# Substitutions in a Nanobody Facing the Helix and Strands of a DUF1510 Domain

An aspartate in a loop is the most distinctive feature of this site: an acidic group at the end of a helix, beside a largely nonpolar strand surface. The target is a DUF1510 domain-containing protein from Bacillus mycoides, and the sequence shown may be only one domain of it. The binder is a nanobody. All structures and effects here are computed by a prediction model, not measured, and real binding may differ.

Target sequence: MQFKEGTVDWNEMKKAISYAVDVPEGQLIFDFIGNNGENKAYGNVRDKQSNKKYKVDIDWVENQGWKPVSVQVVK

Starting binder sequence: EVQLVESGGGLVQTGDSLRLSCAASGSVTPHNIMAWFRQAPGKQRELVARVLISDVTQYADFAKVRFTISRDTAKQTVYLQMSSLRPEDTAVYYCAVRSFSSSYWGQGTQVTVSS

Residues are numbered sequentially along each chain, not by an antibody scheme. The aspartate is target Asp22. Before it runs a helix with Lys15, Ala16, Ser18, Tyr19, Ala20 and Val21; alongside lie strands with Lys52, Tyr54, Pro68, Val69, Ser70, Val71 and Val73.

In the starting model, binder Arg50 (CDR2) and Arg98 (CDR3) both form salt bridges with Asp22. Binder Phe100 (CDR3) rests on the helix, while Leu52, Ile53 and Val56 (CDR2) cover nonpolar target residues. This design is the first template; each round is compared with the template current at that point.

## Round 1: Arg50 to Gln and Leu52 to Pro

Bearing the Arg50 to Gln and Leu52 to Pro substitutions, both in CDR2, the binder is predicted to bind the target less strongly. In the template, Arg50 holds target Asp22 through a salt bridge and a hydrogen bond to its backbone, and Leu52 touches Val21. The variant's interface is not modelled reliably, so its new contacts are unknown. A likely reason is that neutral Gln cannot replace the salt bridge. The template stays.

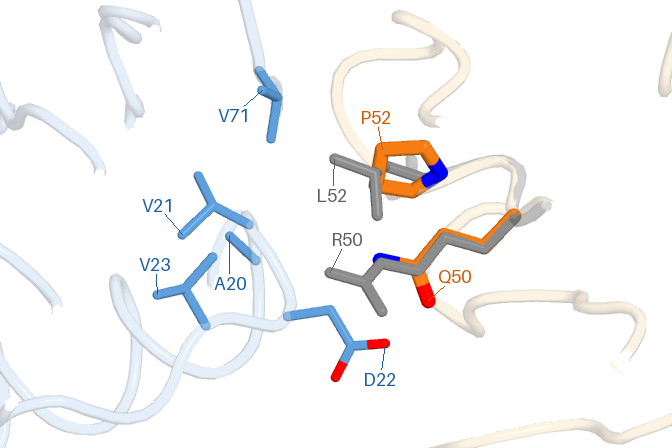
Binder substitutions Arg50 to Gln and Leu52 to Pro, laid onto the earlier pose, with old side chains gray, new ones orange and target residues, including Val21 and Asp22, blue. Throughout, dashed lines are the polar contacts of just the one model drawn; the discussion ignores those that don't recur across predictions.

## Round 2: His31 to Tyr and Ile33 to Lys

With His31 to Tyr and Ile33 to Lys in CDR1, the predicted affinity of the binder for the target falls. His31 makes a hydrogen bond to target Tyr19 through its own backbone and touches Val69; Ile33 lies against Tyr19 and Asp22. No dependable contacts can be read for the variant. Lys33 could in principle attract Asp22, but it also puts a charge where a nonpolar side chain met Tyr19, which may be the cost. The template is unchanged.

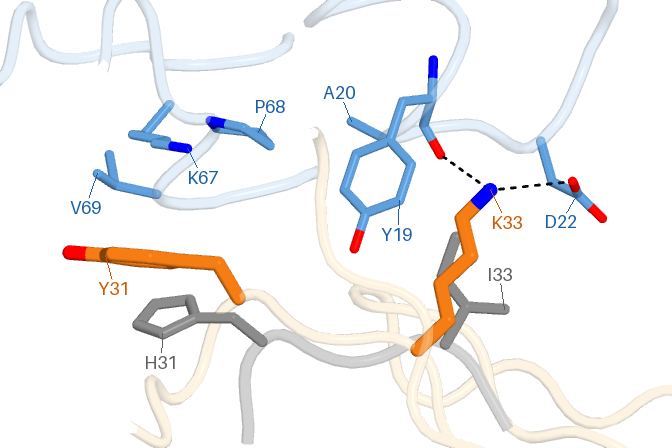
Binder substitutions His31 to Tyr and Ile33 to Lys, with target residues including Tyr19, Asp22 and Val69.

## Round 3: Arg50 to His and Phe100 to Tyr

This is the binder carrying Arg50 to His in CDR2 and Phe100 to Tyr in CDR3, which is computed to match the template in binding the target. His50 still hydrogen-bonds to target Asp22 and lies against it, though the salt bridge is no longer seen. Tyr100 keeps the whole Phe100 footprint on Lys15, Ala16 and Tyr19. Elsewhere, Gln58 gains packing on Tyr54 as Arg98 loses packing on Tyr19. Both replacements plausibly hold level because they resemble the originals, one able to carry positive charge and the other aromatic. Neither is carried forward.

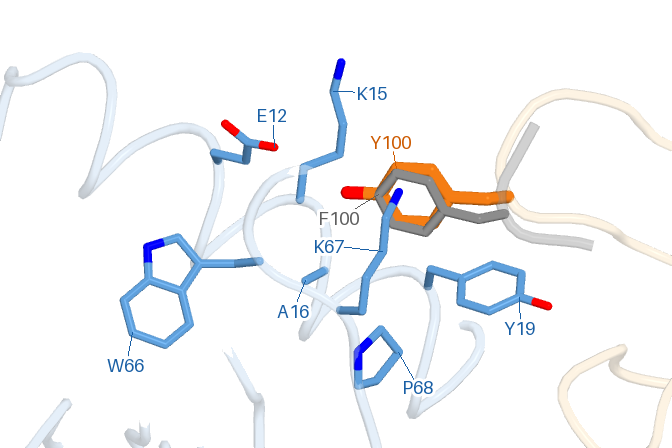
Binder substitution Phe100 to Tyr, with target residues including Lys15, Ala16 and Tyr19.

## Round 4: Arg50 to Tyr and Ile53 to Met

Of the two, the template and the variant with Arg50 to Tyr and Ile53 to Met, the better predicted binder of the target is the template. Both positions are in CDR2. Arg50 bridges to target Asp22, and Ile53 covers Pro68, Val69, Ser70 and Val71. The variant's pose is too uncertain to show what replaces these contacts. Tyr, being uncharged, probably gives up the attraction to Asp22; the share owed to Met53 cannot be separated. The template remains.

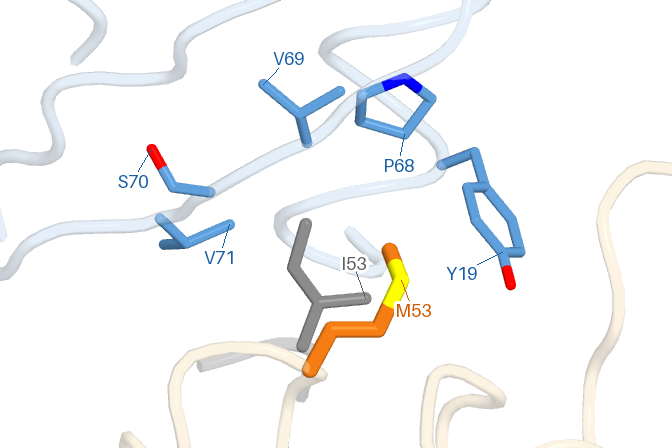
Binder substitution Ile53 to Met, laid onto the earlier pose, with target residues including Pro68, Val69 and Val71.

## Round 5: Gln58 to Tyr and Phe100 to Ile

There is reason to expect that Gln58 to Tyr in CDR2 and Phe100 to Ile in CDR3 make binding to the target weaker. The Gln58 side chain hydrogen-bonds to target Tyr54 and to the backbone of Val21, while Phe100 sits on Lys15, Ala16 and Tyr19. The variant yields no trustworthy interface. Ile is nonpolar but not aromatic, so it may be a poorer partner for Tyr19. The template is kept.

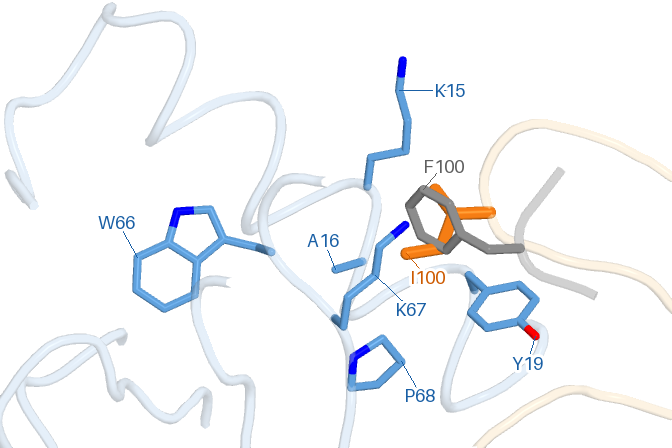
Binder substitution Phe100 to Ile, with target residues including Lys15, Ala16 and Tyr19.

## Round 6: Asn32 to Asp and Ser99 to Thr

Bearing Asn32 to Asp in CDR1 and Ser99 to Thr in CDR3, the binder is predicted to bind the target more strongly. Both positions lie at the edge of contact with target Tyr19, and each makes only slight contact before and after the change. The contacts therefore do not explain the gain, and the two substitutions are not tested apart. Asp32 and Thr99 both enter the template.

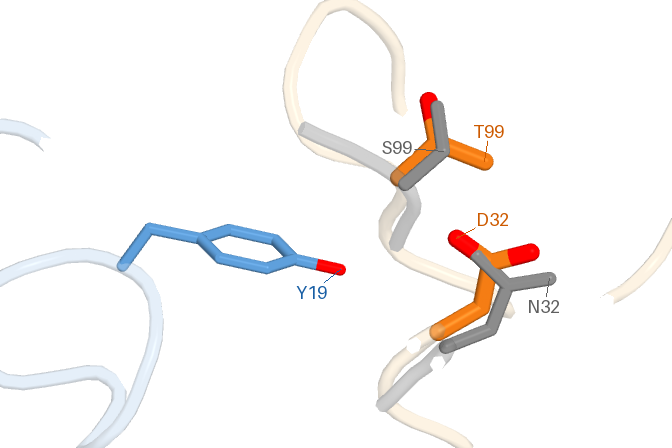
Binder substitutions Asn32 to Asp and Ser99 to Thr, with target residue Tyr19.

## Round 7: Ile33 to Phe and Arg98 to Lys

With Ile33 to Phe in CDR1 and Arg98 to Lys in CDR3, the predicted affinity of the binder for the target falls sharply. Ile33 touches target Tyr19 and Asp22. Arg98 forms a salt bridge with Asp22, packs on Tyr19 and bonds to it through the binder's backbone. The model offers no clear replacement contacts. Since Lys keeps the positive charge, the added bulk of Phe33 is one possible cause, but the pair is not separated. The template stands.

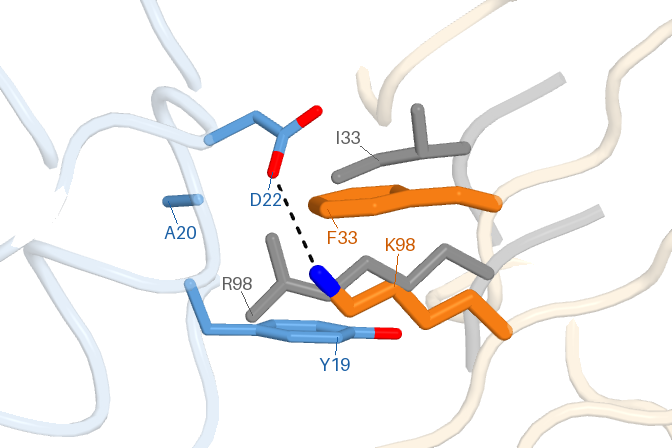
Binder substitutions Ile33 to Phe and Arg98 to Lys, with target residues Tyr19, Ala20 and Asp22.

## Round 8: Leu52 to Phe and Gln58 to Glu

This is the binder carrying Leu52 to Phe and Gln58 to Glu, both in CDR2, which is computed to outperform the template in binding the target. Leu52 touches only target Val21; Phe52 reaches Val21, Tyr54, Val71 and Val73. Glu58 keeps the hydrogen bond to Tyr54 and packs on it and Lys52, but Gln58's bond to the Val21 backbone goes. The pose shifts: Asp32 gains a hydrogen bond to Tyr19, while Ser54 loses one to the Val71 backbone. Phe52's broader nonpolar cover may contribute, though the pair arrives together. Phe52 and Glu58 join the template.

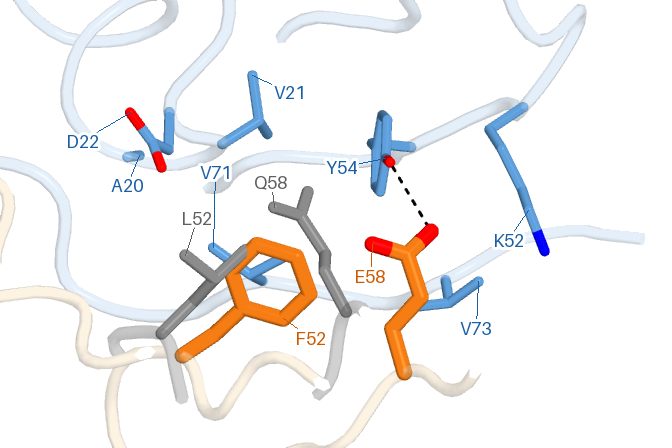
Binder substitutions Leu52 to Phe and Gln58 to Glu, with target residues including Val21, Lys52, Tyr54, Val71 and Val73.

## Round 9: His31 to Leu and Thr99 to Gly

Of the two, the template and the variant with His31 to Leu in CDR1 and Thr99 to Gly in CDR3, the better predicted binder of the target is, by a wide margin, the template. His31 bonds to target Tyr19 through its backbone, and Thr99 only grazes the same residue. What the variant touches remains unclear. Gly may loosen the CDR3 loop, but the known contacts do not account for so large a drop. Neither substitution is kept.

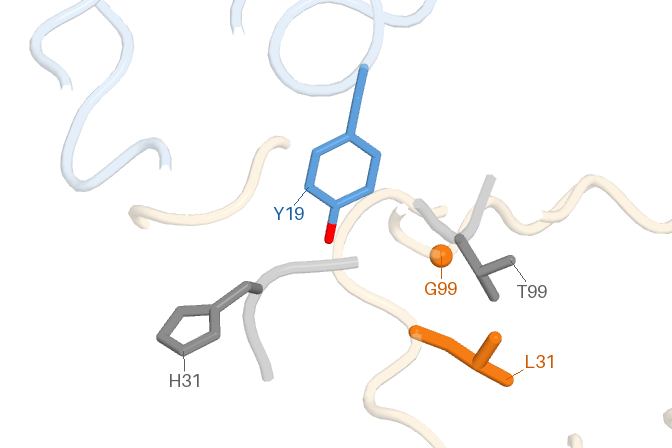
Binder substitutions His31 to Leu and Thr99 to Gly, laid onto the earlier pose, with target residue Tyr19.

## Round 10: Phe52 to Leu and Phe100 to Trp

There is reason to expect that Phe52 to Leu in CDR2 and Phe100 to Trp in CDR3 make binding to the target neither stronger nor weaker. Leu52 retreats to target Val21 alone, giving up Tyr54, Val71 and Val73. Trp100 extends the Phe100 footprint on Lys15 and Tyr19 to Ala16 and Pro68. The larger aromatic may offset the smaller side chain at position 52. The template does not change.

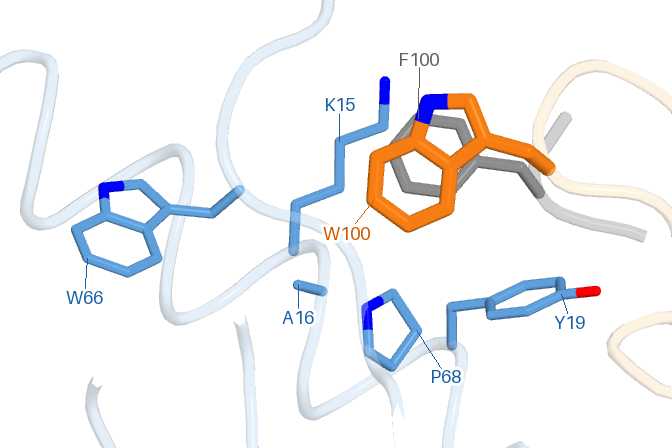
Binder substitution Phe100 to Trp, with target residues including Lys15, Ala16, Tyr19 and Pro68.

## Round 11: Phe52 to Tyr and Phe100 to Trp

Bearing Phe52 to Tyr in CDR2 and Phe100 to Trp in CDR3, the binder is predicted to bind the target far less strongly. Tyr52 still covers target Val21, Val71 and Val73 and adds a hydrogen bond to Tyr54, while Trp100 meets Lys15, Ala16 and Tyr19. Glu58, however, loses both its hydrogen bond and its packing on Tyr54, perhaps because Tyr52 competes for that partner. With Trp100 shared by this round and the last, Tyr52 is predicted to do much worse than Leu52 in that setting. The template holds.

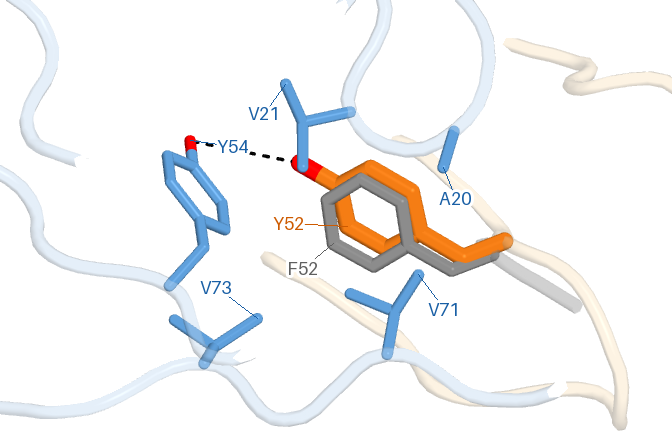
Binder substitution Phe52 to Tyr, with target residues including Val21, Tyr54, Val71 and Val73.

## Round 12: Tyr59 to Val and Thr99 to Trp

With Tyr59 to Val at the edge of CDR2 and Thr99 to Trp in CDR3, the predicted affinity of the binder for the target falls steeply. Tyr59 has only marginal contact with target Lys52, and Thr99 with Tyr19. The variant's interface cannot be read with confidence. Trp is far bulkier than Thr and may crowd the site, but the contacts themselves do not explain the loss. The template is retained.

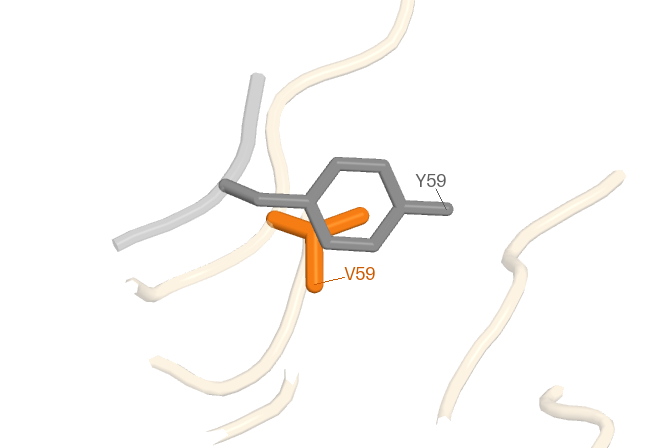
Binder substitution Tyr59 to Val, with no target residue close enough to be drawn.

## Round 13: Phe52 to Lys and Phe100 to Ile

This is the binder carrying Phe52 to Lys in CDR2 and Phe100 to Ile in CDR3, which is computed to underperform the template by a large margin in binding the target. Phe52 covers target Val21, Tyr54, Val71 and Val73; Phe100 rests on Lys15 and Tyr19. No settled pose emerges for the variant. A charged Lys is probably a poor match for the three valines, although Ile100 could also contribute. Nothing is carried forward.

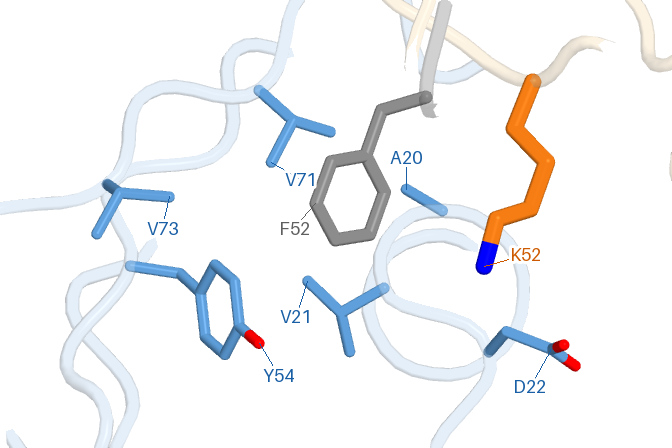
Binder substitution Phe52 to Lys, with target residues including Val21, Tyr54, Val71 and Val73.

## Round 14: Ile33 to Val and Thr57 to Val

Of the two, the template and the variant with Ile33 to Val in CDR1 and Thr57 to Val in CDR2, the better predicted binder of the target is the variant, by a wide margin. Val33 keeps contact with target Asp22 but gives up Tyr19 and Ala20. Position 57 only skims Val73 before and after. Arg50 gains a hydrogen bond to the Asp22 backbone, while His31 loses its backbone bond to Tyr19 and Glu58 its packing on Lys52. This mixed exchange does not explain so large a gain. Val33 and Val57 enter the template together.

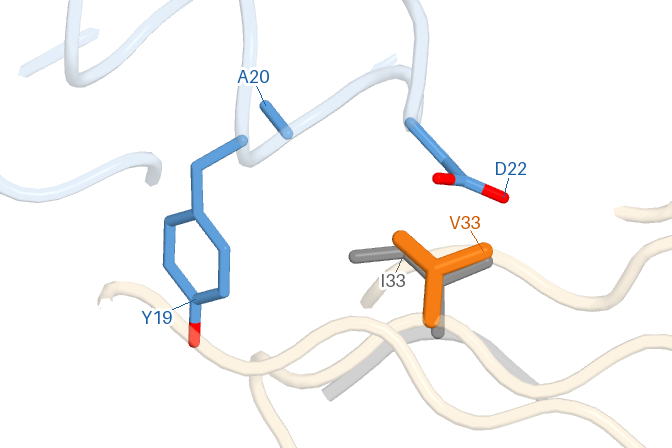
Binder substitution Ile33 to Val, with target residues Tyr19, Ala20 and Asp22.

## Round 15: Val56 to Glu and Glu58 to Thr

There is reason to expect that Val56 to Glu and Glu58 to Thr, both in CDR2, make binding to the target much weaker. Val56 lightly touches target Val71 and Val73, and Glu58 hydrogen-bonds to Tyr54 and packs on it. The variant's contacts are unresolved. Placing a charge at position 56, beside two valines, is a plausible penalty, but the loss of Glu58 is not ruled out. The template remains in place.

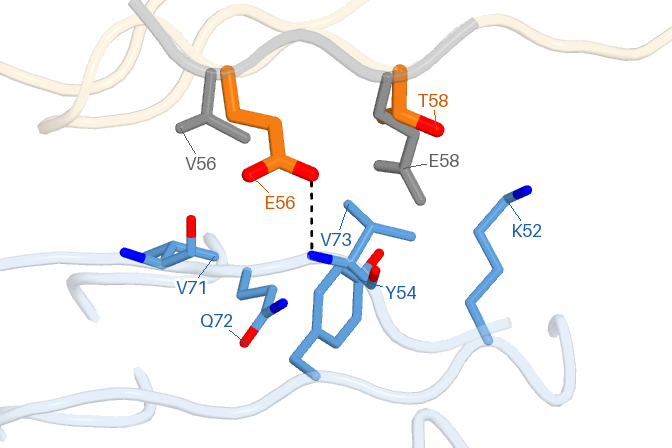
Binder substitutions Val56 to Glu and Glu58 to Thr, with target residues including Lys52, Tyr54, Val71 and Val73.

## Round 16: Val33 to Ile and Glu58 to Leu

Bearing Val33 to Ile in CDR1 and Glu58 to Leu in CDR2, the binder is predicted to bind the target far less strongly. Val33 touches target Asp22, and Glu58 hydrogen-bonds to Tyr54. The new interface is not reliably modelled. The Leu side chain cannot form that hydrogen bond, which may matter here, though the return of Ile33 is tested only alongside it. Val33 and Glu58 stay.

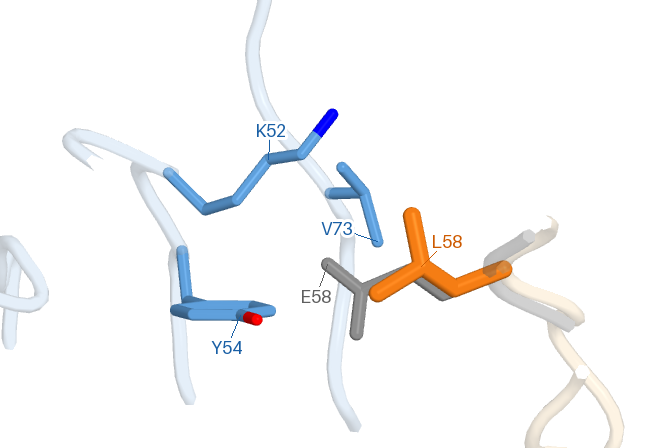
Binder substitution Glu58 to Leu, with target residues Lys52, Tyr54 and Val73.

## Round 17: Ile53 to Val and Phe100 to Pro

With Ile53 to Val in CDR2 and Phe100 to Pro in CDR3, the predicted affinity of the binder for the target falls heavily. Ile53 covers target Val69, Ser70 and Val71, whereas Val53 meets Tyr19 and Pro68. Pro100 keeps Tyr19 but loses Lys15. Glu58 gains a salt bridge with Lys52, and Arg98 a hydrogen bond to Ser18, yet these polar gains do not rescue the prediction. Losing the aromatic ring at position 100 may be part of the cause. The template is unaltered.

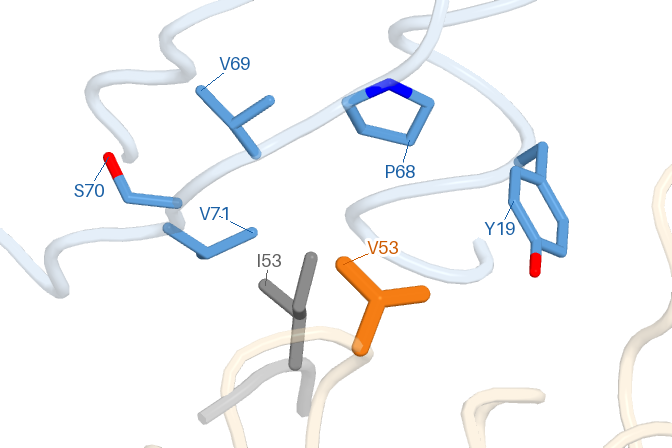
Binder substitution Ile53 to Val, with target residues including Tyr19, Pro68, Val69 and Val71.

## Round 18: Asp32 to Leu and Arg50 to Gln

This is the binder carrying Asp32 to Leu in CDR1 and Arg50 to Gln in CDR2, which is computed to fall far short of the template in binding the target. Asp32 hydrogen-bonds to target Tyr19; Arg50 bridges to Asp22 and bonds to its backbone. The variant's pose is unclear. Both replacements remove a charged group engaged with the target, a likely reason for the loss, though their shares are unknown. Asp32 and Arg50 are kept.

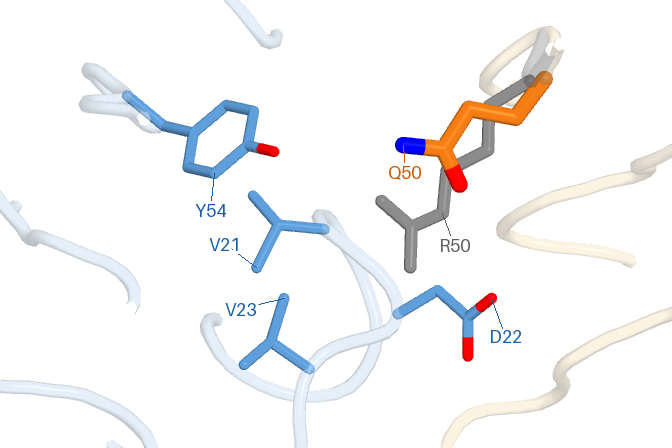
Binder substitution Arg50 to Gln, laid onto the earlier pose, with target residues including Val21, Asp22 and Tyr54.

## Round 19: Ile53 to Phe and Phe100 to Trp

Of the two, the template and the variant with Ile53 to Phe in CDR2 and Phe100 to Trp in CDR3, the better predicted binder of the target is the template. Phe53 retains only target Val69, losing Ser70 and Val71. Trp100 adds Ala16 to Lys15 and Tyr19. Arg98 gains a hydrogen bond to Ser18 but loses its salt bridge with Asp22, and that lost charge pairing may weigh against the variant. The template stays as it is.

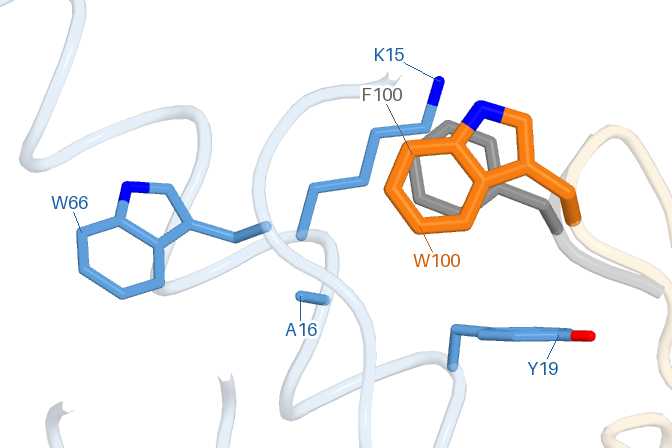
Binder substitution Phe100 to Trp, with target residues Lys15, Ala16, Tyr19 and Trp66.

## The Final Design

The best predicted design is the template from round 14, carrying Asp32, Val33, Phe52, Val57, Glu58 and Thr99. It is predicted to bind far more strongly than the starting binder.

Final binder sequence: EVQLVESGGGLVQTGDSLRLSCAASGSVTPHDVMAWFRQAPGKQRELVARVFISDVVEYADFAKVRFTISRDTAKQTVYLQMSSLRPEDTAVYYCAVRTFSSSYWGQGTQVTVSS

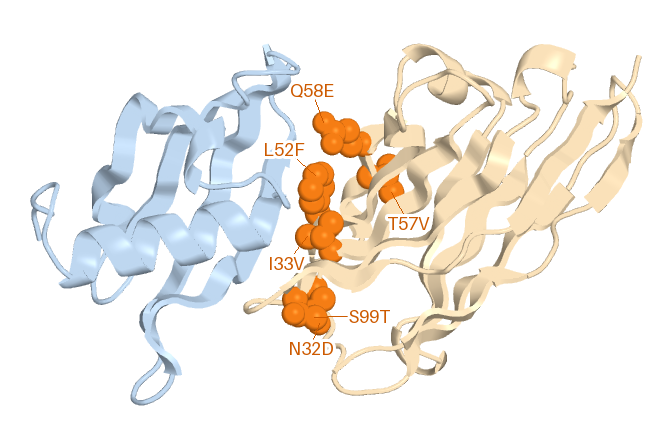
The whole final complex, with the target pale blue, the binder pale orange and the side chains that differ from the start shown as orange spheres.

## What This Target Wants from a Binder

The predictions favor positive charge facing target Asp22. Arg50 and Arg98 supply it in the final model. His50 holds level in its one test, whereas variants with Gln50 or Tyr50 lose ground, always with a second substitution present.

At position 100, an aromatic side chain suits the helix around Lys15 and Tyr19. Every variant with Ile or Pro there is predicted to be weaker. Tyr and Trp can hold level, but Trp's result depends on its partner, and no larger ring brings a predicted gain.

The valine-rich strand surface favors nonpolar side chains from CDR2. Phe52 gives broad cover, Leu52 is tolerated alongside Trp100, and Lys52 or Tyr52 appears in much weaker variants. Ile53 is best left alone: Met, Val and Phe all accompany losses. A charge at position 56 also looks unwise, though it is tried only once and in a pair.

Near target Tyr54 and Lys52, Glu58 is favored; Tyr, Thr and Leu at this position all occur in weaker variants. In CDR1, Asp32 can hydrogen-bond to Tyr19, and compact Val33 belongs to the strongest predicted design, while Lys33 and Phe33 accompany losses.

Some lessons remain open. Thr99 and Val57 arrive in improved pairs without contacts that explain their value, and Gly99 and Trp99 both accompany large losses. Testing these substitutions singly would show which ones matter.